# Editing a minibinder against a bacterial alpha/beta fold hydrolase

The target was a bacterial alpha/beta fold hydrolase, possibly one domain of a larger protein, and the binder was a helical miniprotein of 93 residues.

Target sequence: LKGVAVYMYYVYVNDINIAVYDLNPSAKKTVLFIHGWPLGHKIFEYQTNILPKLGYRTVSIDLRGFGKSDATSGGYTYSQLADDIYKVVHAIGLKDFTLVGFSMGGAIVLKYMSLFNGYGVSKLVLAAAAA

Starting binder: SMKEVIQELMKEFIEIIKENFELTKEDKEKLKKLEKDSKDSSGLTPNDVVIGMIKIFIKKASKQKIDKEVKMTLQSILIILSILVLDLLDEEN

The target's site combined a helical stretch (Ile43 to Leu54), strand residues including Val31, Phe33, Val100 and Lys123, and loop residues such as Tyr56. The binder laid helix 4 along it, with helix 1 at the edge. All structures and effects on binding described here were computed, not measured. Each design was made from the running best and compared with it.

## p.Val5Ile + p.Ile77Leu + p.Ile80Ala + p.Leu84Val

The set p.Val5Ile + p.Ile77Leu + p.Ile80Ala + p.Leu84Val was predicted to underperform the starting design. Binder Val5, Ile77, Ile80 and Leu84 had together covered target Tyr46, Gln47, Ile50, Leu54 and Tyr56, and the variant could not be placed reliably. Shortening residues 80 and 84 may have hollowed out this packing, though no edit was isolated.

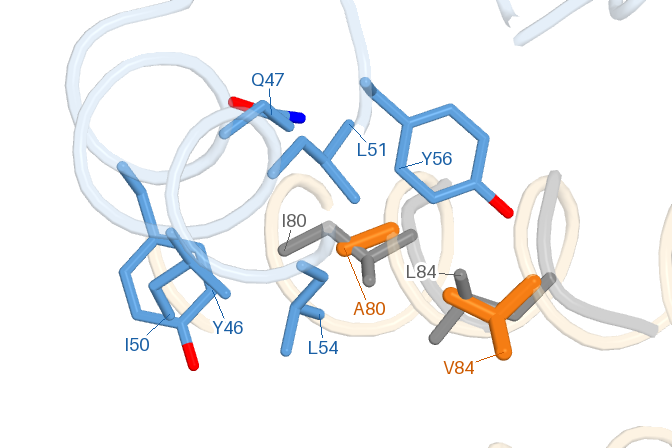
Edits p.Ile80Ala + p.Leu84Val near target Tyr46, Ile50, Leu54 and Tyr56, with old side chains gray, new ones orange and target residues blue. Dashes in these pictures mark polar contacts in a single prediction; only those that persist from model to model count as bonds in the text.

## p.Ile77Tyr

For predicted binding, p.Ile77Tyr was a probable wash. Binder Ile77 had rested against target Tyr46, whereas the tyrosine found no lasting partner, and binder Ile80 also lost touch with Tyr46. Those hydrophobic contacts apparently contributed little.

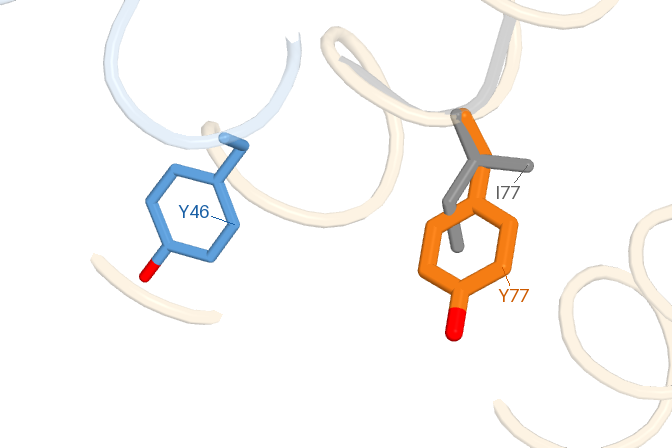
Edit p.Ile77Tyr beside target Tyr46.

## p.Ser76Gly

The edit p.Ser76Gly left the predicted hold on the target about as it was. Binder Ser76, in helix 4, had touched target Tyr46. The glycine variant's placement was uncertain, so contacts could not explain the tie.

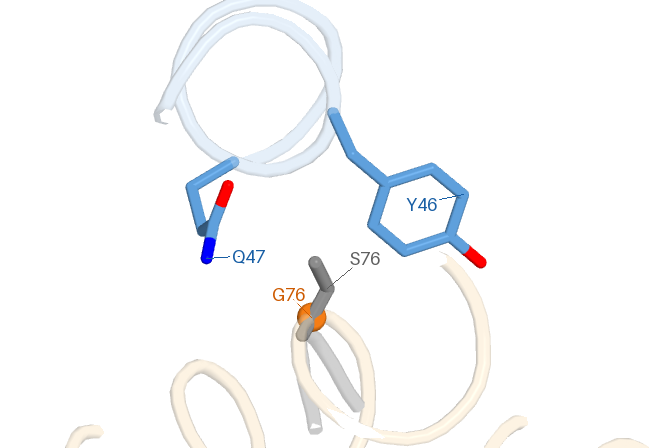
Edit p.Ser76Gly near target Tyr46 and Gln47.

## p.Met2Ala + p.Lys71Arg + p.Ile80Met + p.Asp87Val

The p.Met2Ala + p.Lys71Arg + p.Ile80Met + p.Asp87Val variant was modelled as a weaker binder than the running best. No dependable arrangement of the complex emerged. Binder Lys71 had hydrogen-bonded to the backbone of target Ala130, and binder Asp87 had made a hydrogen bond to target Tyr56 and a salt bridge to Lys123. Valine can do neither of aspartate's jobs, making it a plausible but unproven cause.

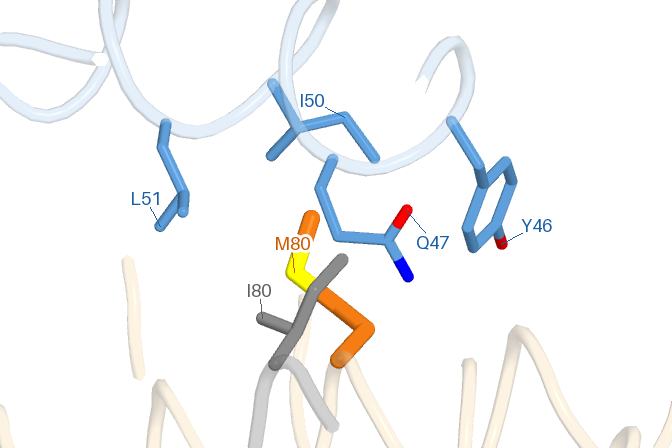
Edit p.Ile80Met among target Tyr46, Gln47, Ile50 and Leu51.

## p.Ile83Ser

With p.Ile83Ser present, the binder's hold was expected to loosen. Binder Ile83 had reached from helix 4 into a hydrophobic patch of target Val31, Phe33, Tyr56 and Val100. The variant had no trustworthy docking position. A small, polar serine probably could not fill that patch.

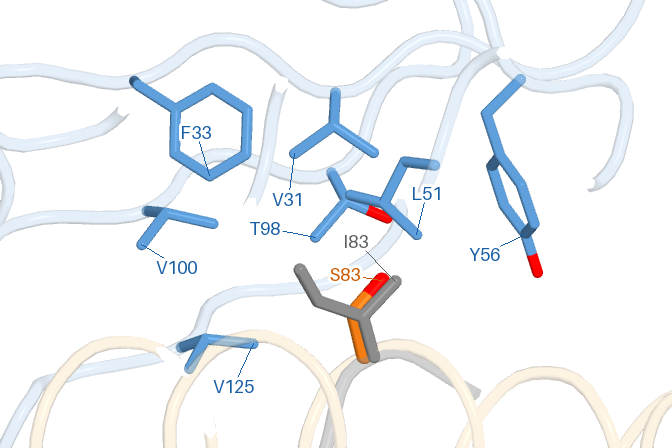
Edit p.Ile83Ser facing target Val31, Phe33, Tyr56 and Val100.

## p.Ile80Leu

With p.Ile80Leu, the binder ranked above the running best in predicted binding. Binder Leu80 kept target Tyr46 and Ile50 but exchanged Gln47 for Leu51. Binder Ile83 also reached Leu51, and binder Ser76 gained a backbone hydrogen bond with target Gln47. Leucine branches farther from the backbone than isoleucine, which may have seated helix 4 more snugly. The edit was carried forward.

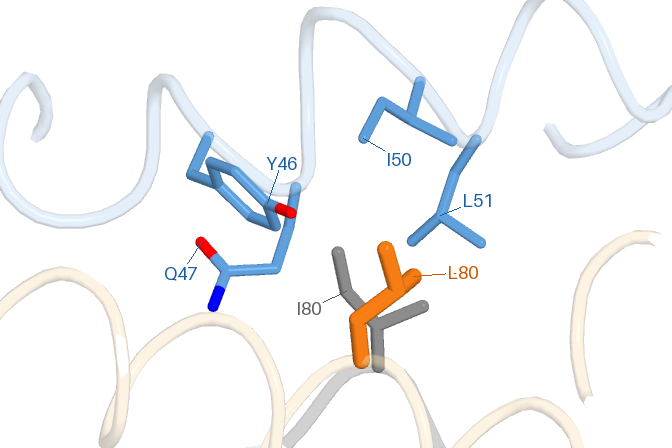
Edit p.Ile80Leu among target Tyr46, Gln47, Ile50 and Leu51.

## p.Glu91Asp

The edit p.Glu91Asp was computed to match the running best, and was not kept. At the end of binder helix 4, aspartate preserved glutamate's salt bridge with target Lys29, whose flexible side chain presumably accommodated the shorter acid.

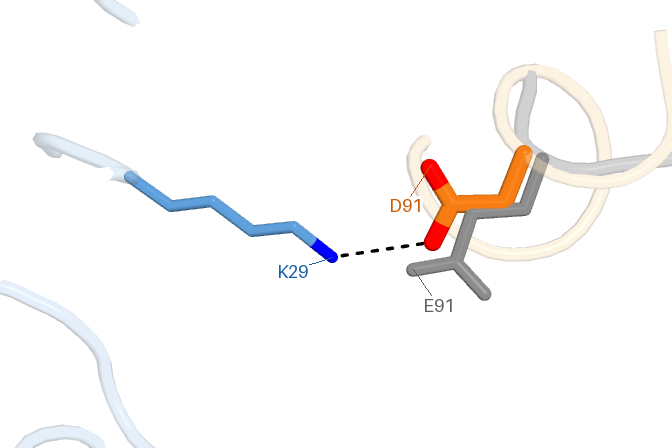
Edit p.Glu91Asp beside target Lys29.

## p.Met2Ser + p.Leu9Ser + p.Leu86Phe

For p.Met2Ser + p.Leu9Ser + p.Leu86Phe, the prediction was a probable draw. Binder residues 2 and 9 still only grazed the target, and Phe86 lay against target Lys123 as leucine had. Binder Glu12 gained a hydrogen bond to target Tyr46, and binder Leu84 reached target Leu51, without evident net benefit.

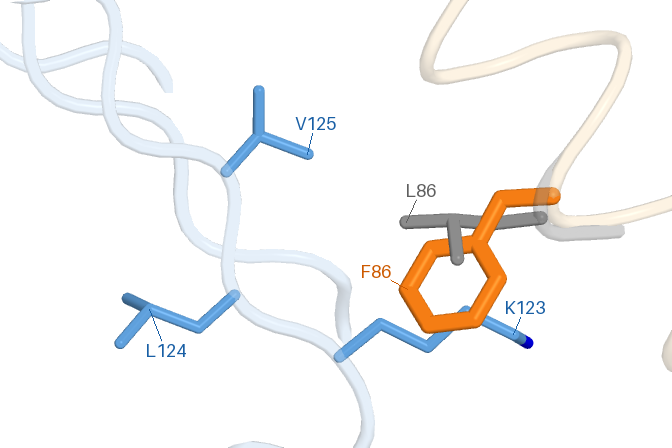
Edit p.Leu86Phe near target Lys123, Leu124 and Val125.

## p.Val5Leu + p.Met72Trp + p.Ile77Val + p.Ser82Gly

Together, p.Val5Leu + p.Met72Trp + p.Ile77Val + p.Ser82Gly left the modelled hold essentially unchanged. Binder residues 5 and 77 kept target Leu54 and Tyr46, respectively, while the larger Trp72 added target Phe102 to its contact with Ile43. However, binder Gly82 gave up target Val125, and binder Leu84 lost Leu54. Gains and losses may have cancelled.

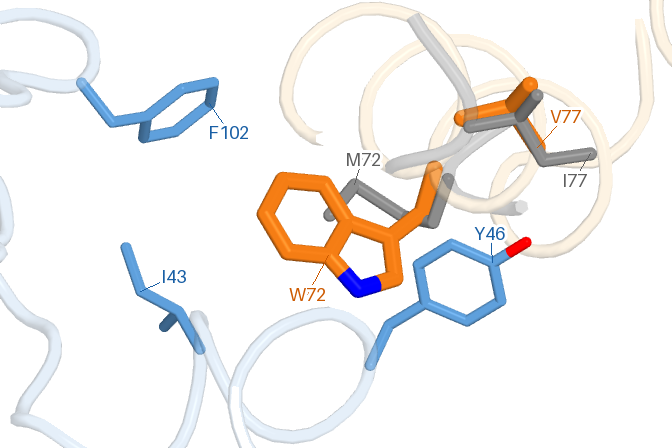
Edits p.Met72Trp + p.Ile77Val near target Ile43, Tyr46 and Phe102.

## p.Gln75Leu + p.Ile79His + p.Glu91Tyr

The p.Gln75Leu + p.Ile79His + p.Glu91Tyr variant was a far weaker binder in the prediction. It could not be positioned with confidence. Binder Gln75 had only brushed the target, but Ile79 had nestled against target Gln47, Phe102 and Ala127, and Glu91 had paired with target Lys29. A polar ring at 79 and the missing charge at 91 were both possible causes.

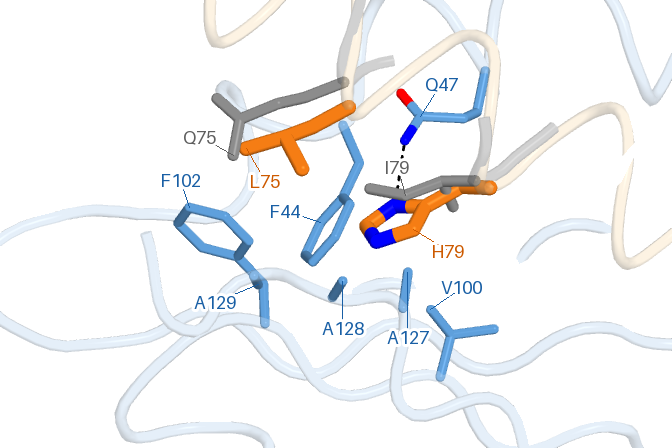
Edits p.Ile79His + p.Gln75Leu near target Gln47, Phe102 and Ala127.

## p.Leu9Asp

Once p.Leu9Asp was present, the hold was predicted to tighten. Binder Leu9, in helix 1, had scarcely met target Tyr46, whereas aspartate formed a hydrogen bond with it. A carboxylate is a good acceptor for a tyrosine hydroxyl, which likely explained the gain. The edit joined the running best.

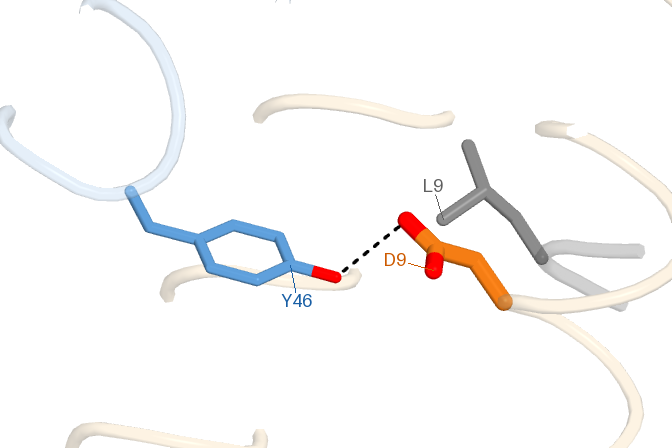
Edit p.Leu9Asp beside target Tyr46.

## p.Phe57Tyr + p.Ala61Gly + p.Gln75Glu

With p.Phe57Tyr + p.Ala61Gly + p.Gln75Glu, predicted binding ranked alongside the running best. Binder residues 57 and 61, in helix 3, had no persistent target contact before or after. Binder Glu75 leaned on target Phe102 just as the similarly shaped glutamine had.

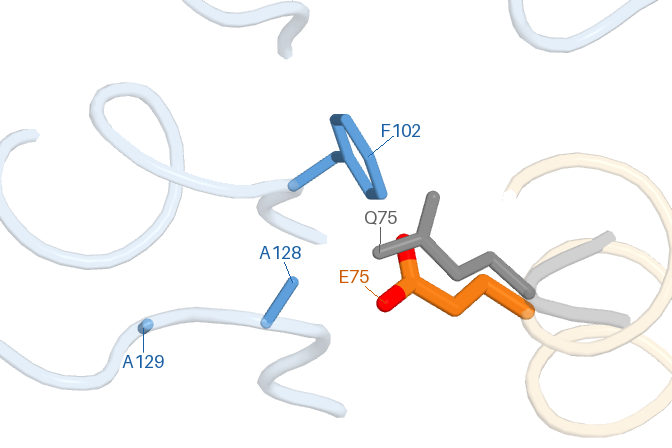
Edit p.Gln75Glu near target Phe102, Ala128 and Ala129.

## p.Ser1Asp + p.Asp9Thr + p.Ile79Leu

The set p.Ser1Asp + p.Asp9Thr + p.Ile79Leu was computed to underperform the running best. Binder residue 1 remained marginal, but Thr9 lost the hydrogen bond to target Tyr46. Binder Leu79 kept target Gln47 while trading Ala127 for Phe44 and Val100. Elsewhere, binder Ser82 left target Val125 and binder Leu84 gained target Leu51. The lost hydrogen bond was a reasonable suspect, though the repacking could also have mattered.

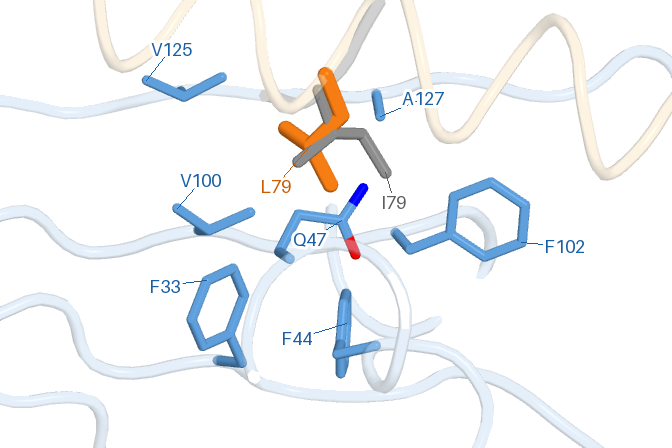
Edit p.Ile79Leu among target Phe44, Gln47, Val100 and Ala127.

## p.Gln75Glu + p.Ser76Asp + p.Ile77Lys + p.Ser82Glu

The combination p.Gln75Glu + p.Ser76Asp + p.Ile77Lys + p.Ser82Glu was a probable improvement in computed binding. Binder Asp76 retained serine's contacts and added a further hydrogen bond to target Gln47. Binder Lys77 hydrogen-bonded to target Tyr46, where isoleucine had only packed. Binder Glu75 reached target Ala128 as well as Phe102, and Glu82 stayed on target Val125.

The target's amide and hydroxyl groups seemed to welcome polar partners here, although no single edit could be credited. All four were carried forward.

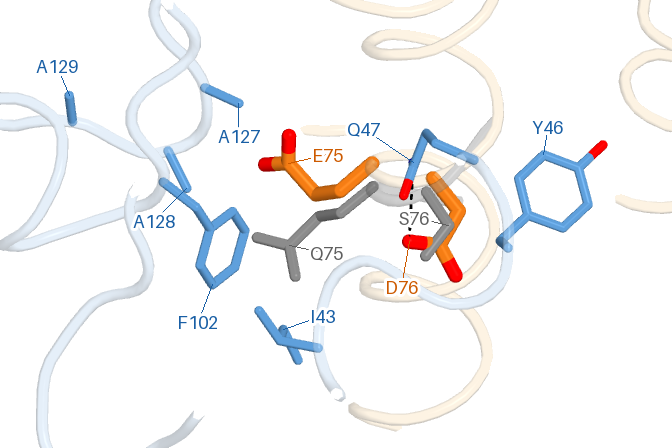
Edits p.Ser76Asp + p.Gln75Glu near target Tyr46, Gln47, Phe102 and Ala128.

## p.Met2Arg + p.Glu75Lys + p.Asp76Ser + p.Asp87Asn

The edits p.Met2Arg + p.Glu75Lys + p.Asp76Ser + p.Asp87Asn left the predicted hold much looser. Binder Asn87 still touched target Tyr56 but lost the hydrogen bond to it and the salt bridge to Lys123. Binder Arg2 moved from Tyr56 to target Leu54, bringing its positive charge close to target Lys29, and binder Ile83 also lost Tyr56.

Binder Lys75 lost target Ala128, while Ser76 left target Tyr46 but kept its hydrogen bonding to Gln47. Removing an acid and adding a base near the target's lysines probably hurt, though the effects were not separated.

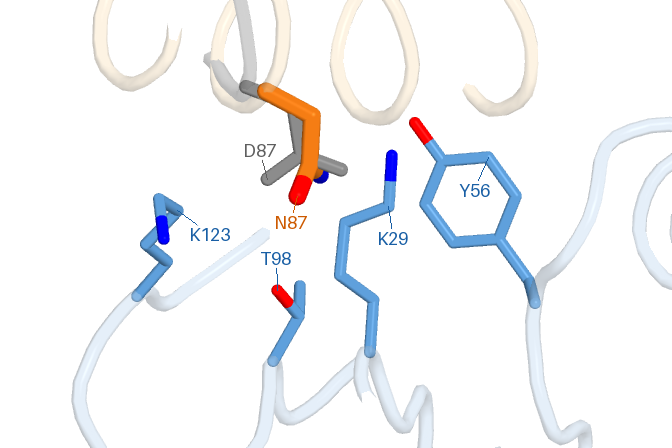
Edit p.Asp87Asn near target Lys29, Tyr56 and Lys123.

## p.Ser1Phe

The p.Ser1Phe variant was modelled as a much weaker binder than the running best. Both serine and phenylalanine, at the binder's amino terminus, merely skimmed target Leu54. The contacts did not explain so large a drop.

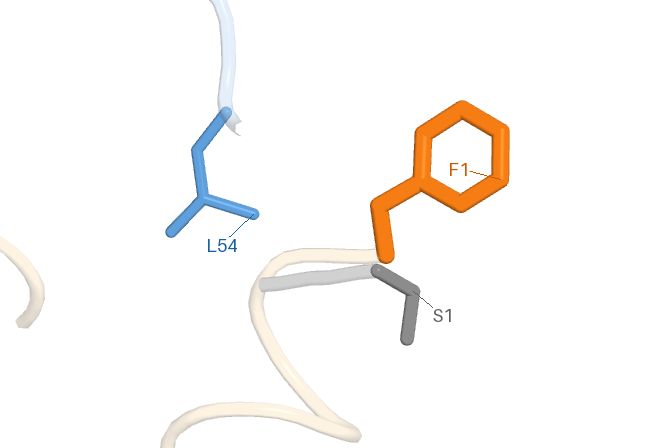
Edit p.Ser1Phe near target Leu54.

## p.Asp87Phe

With p.Asp87Phe in place, the hold was expected to loosen greatly. The variant had no reliable bound position. A bulky, uncharged ring could reproduce neither binder Asp87's hydrogen bond to target Tyr56 nor its salt bridge to Lys123. This single edit strengthened the inference, from the valine and asparagine designs, that the position wanted an acid.

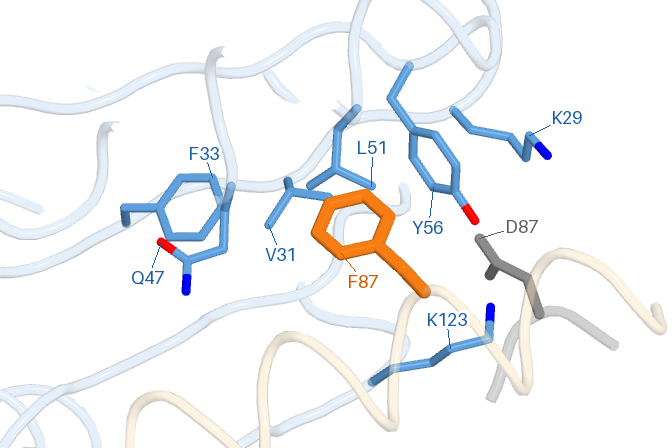
Edit p.Asp87Phe, laid onto the earlier design's pose, near target Lys29, Tyr56 and Lys123.

## p.Glu8Lys + p.Lys71Arg + p.Leu84Ile

With p.Glu8Lys + p.Lys71Arg + p.Leu84Ile, the binder ranked above the running best in modelled binding. Binder residue 8 stayed clear of the target, and Arg71 came just within reach of target Ala131. Binder Ile84 shifted from target Leu54 and Tyr56 onto Leu51, while binder Met2 moved from Tyr56 to Leu54. Binder Lys77 and Leu80 added packing against target Tyr46 and Gln47, respectively. A closer fit along the target helix may have helped, but no edit was isolated. All three were kept.

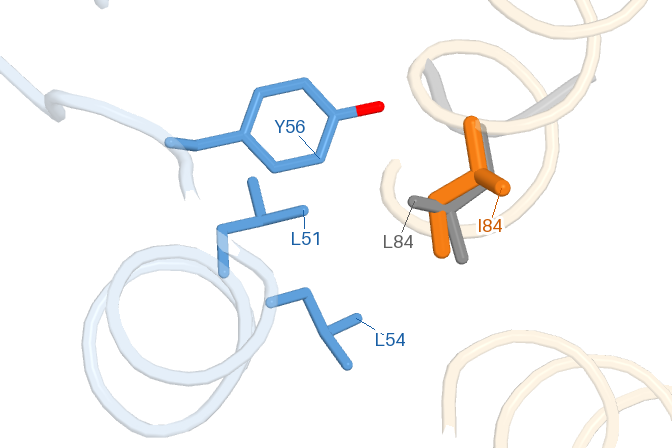
Edit p.Leu84Ile near target Leu51, Leu54 and Tyr56.

## p.Met72Lys

The edit p.Met72Lys was predicted to match the running best, and was not adopted. Binder Met72 had touched target Ile43 and Phe102. Lysine kept Ile43 and hydrogen-bonded to its backbone but lost Phe102, apparently an even exchange.

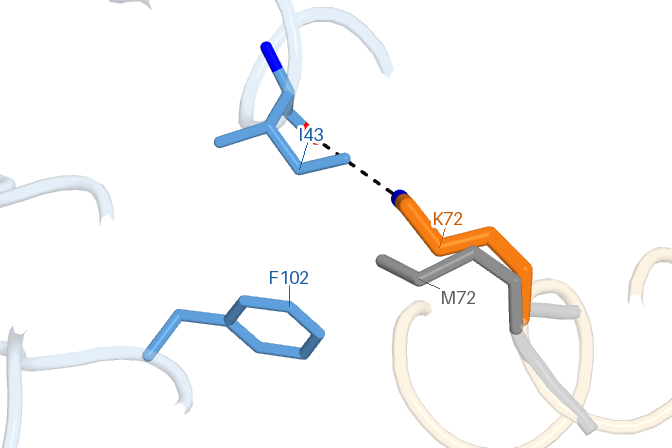
Edit p.Met72Lys near target Ile43 and Phe102.

## The final design

The overall best carried p.Glu8Lys + p.Leu9Asp + p.Lys71Arg + p.Gln75Glu + p.Ser76Asp + p.Ile77Lys + p.Ile80Leu + p.Ser82Glu + p.Leu84Ile. Its predicted binding was far better than the starting design's, and its interface was modelled with confidence.

Final binder: SMKEVIQKDMKEFIEIIKENFELTKEDKEKLKKLEKDSKDSSGLTPNDVVIGMIKIFIKKASKQKIDKEVRMTLEDKLILLEIIVLDLLDEEN

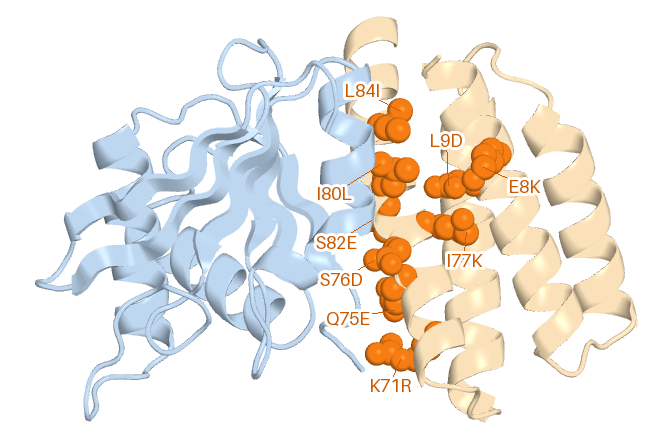
The whole final complex, with the target pale blue, the binder pale orange and side chains that differ from the start as orange spheres.

## What this target wanted from a binder

The predictions favored an aliphatic core on binder helix 4. Ile83 filled the patch formed by target Val31, Phe33, Leu51, Tyr56 and Val100, and leucine suited position 80, against target Tyr46, Gln47, Ile50 and Leu51. Isoleucines at 79 and 84 flanked them, although the evidence for these came only from combined edits.

Around that core, the predictions favored matched polar groups. Binder Asp87 engaged target Tyr56 and Lys123, with binder Asp90 also pairing with Lys123, and binder Asp9 hydrogen-bonded to target Tyr46. Binder Asp76 and Lys77, favored as part of a set, served target Gln47 and Tyr46. Position 72 tolerated lysine, and position 91 either acid.

The predictions argued against a small polar residue at 83, loss of the acid at 87 and, for unexplained reasons, phenylalanine at 1. Less certainly, they disfavored shrinking residues 80 and 84, histidine at 79, and positive charge near target Lys29.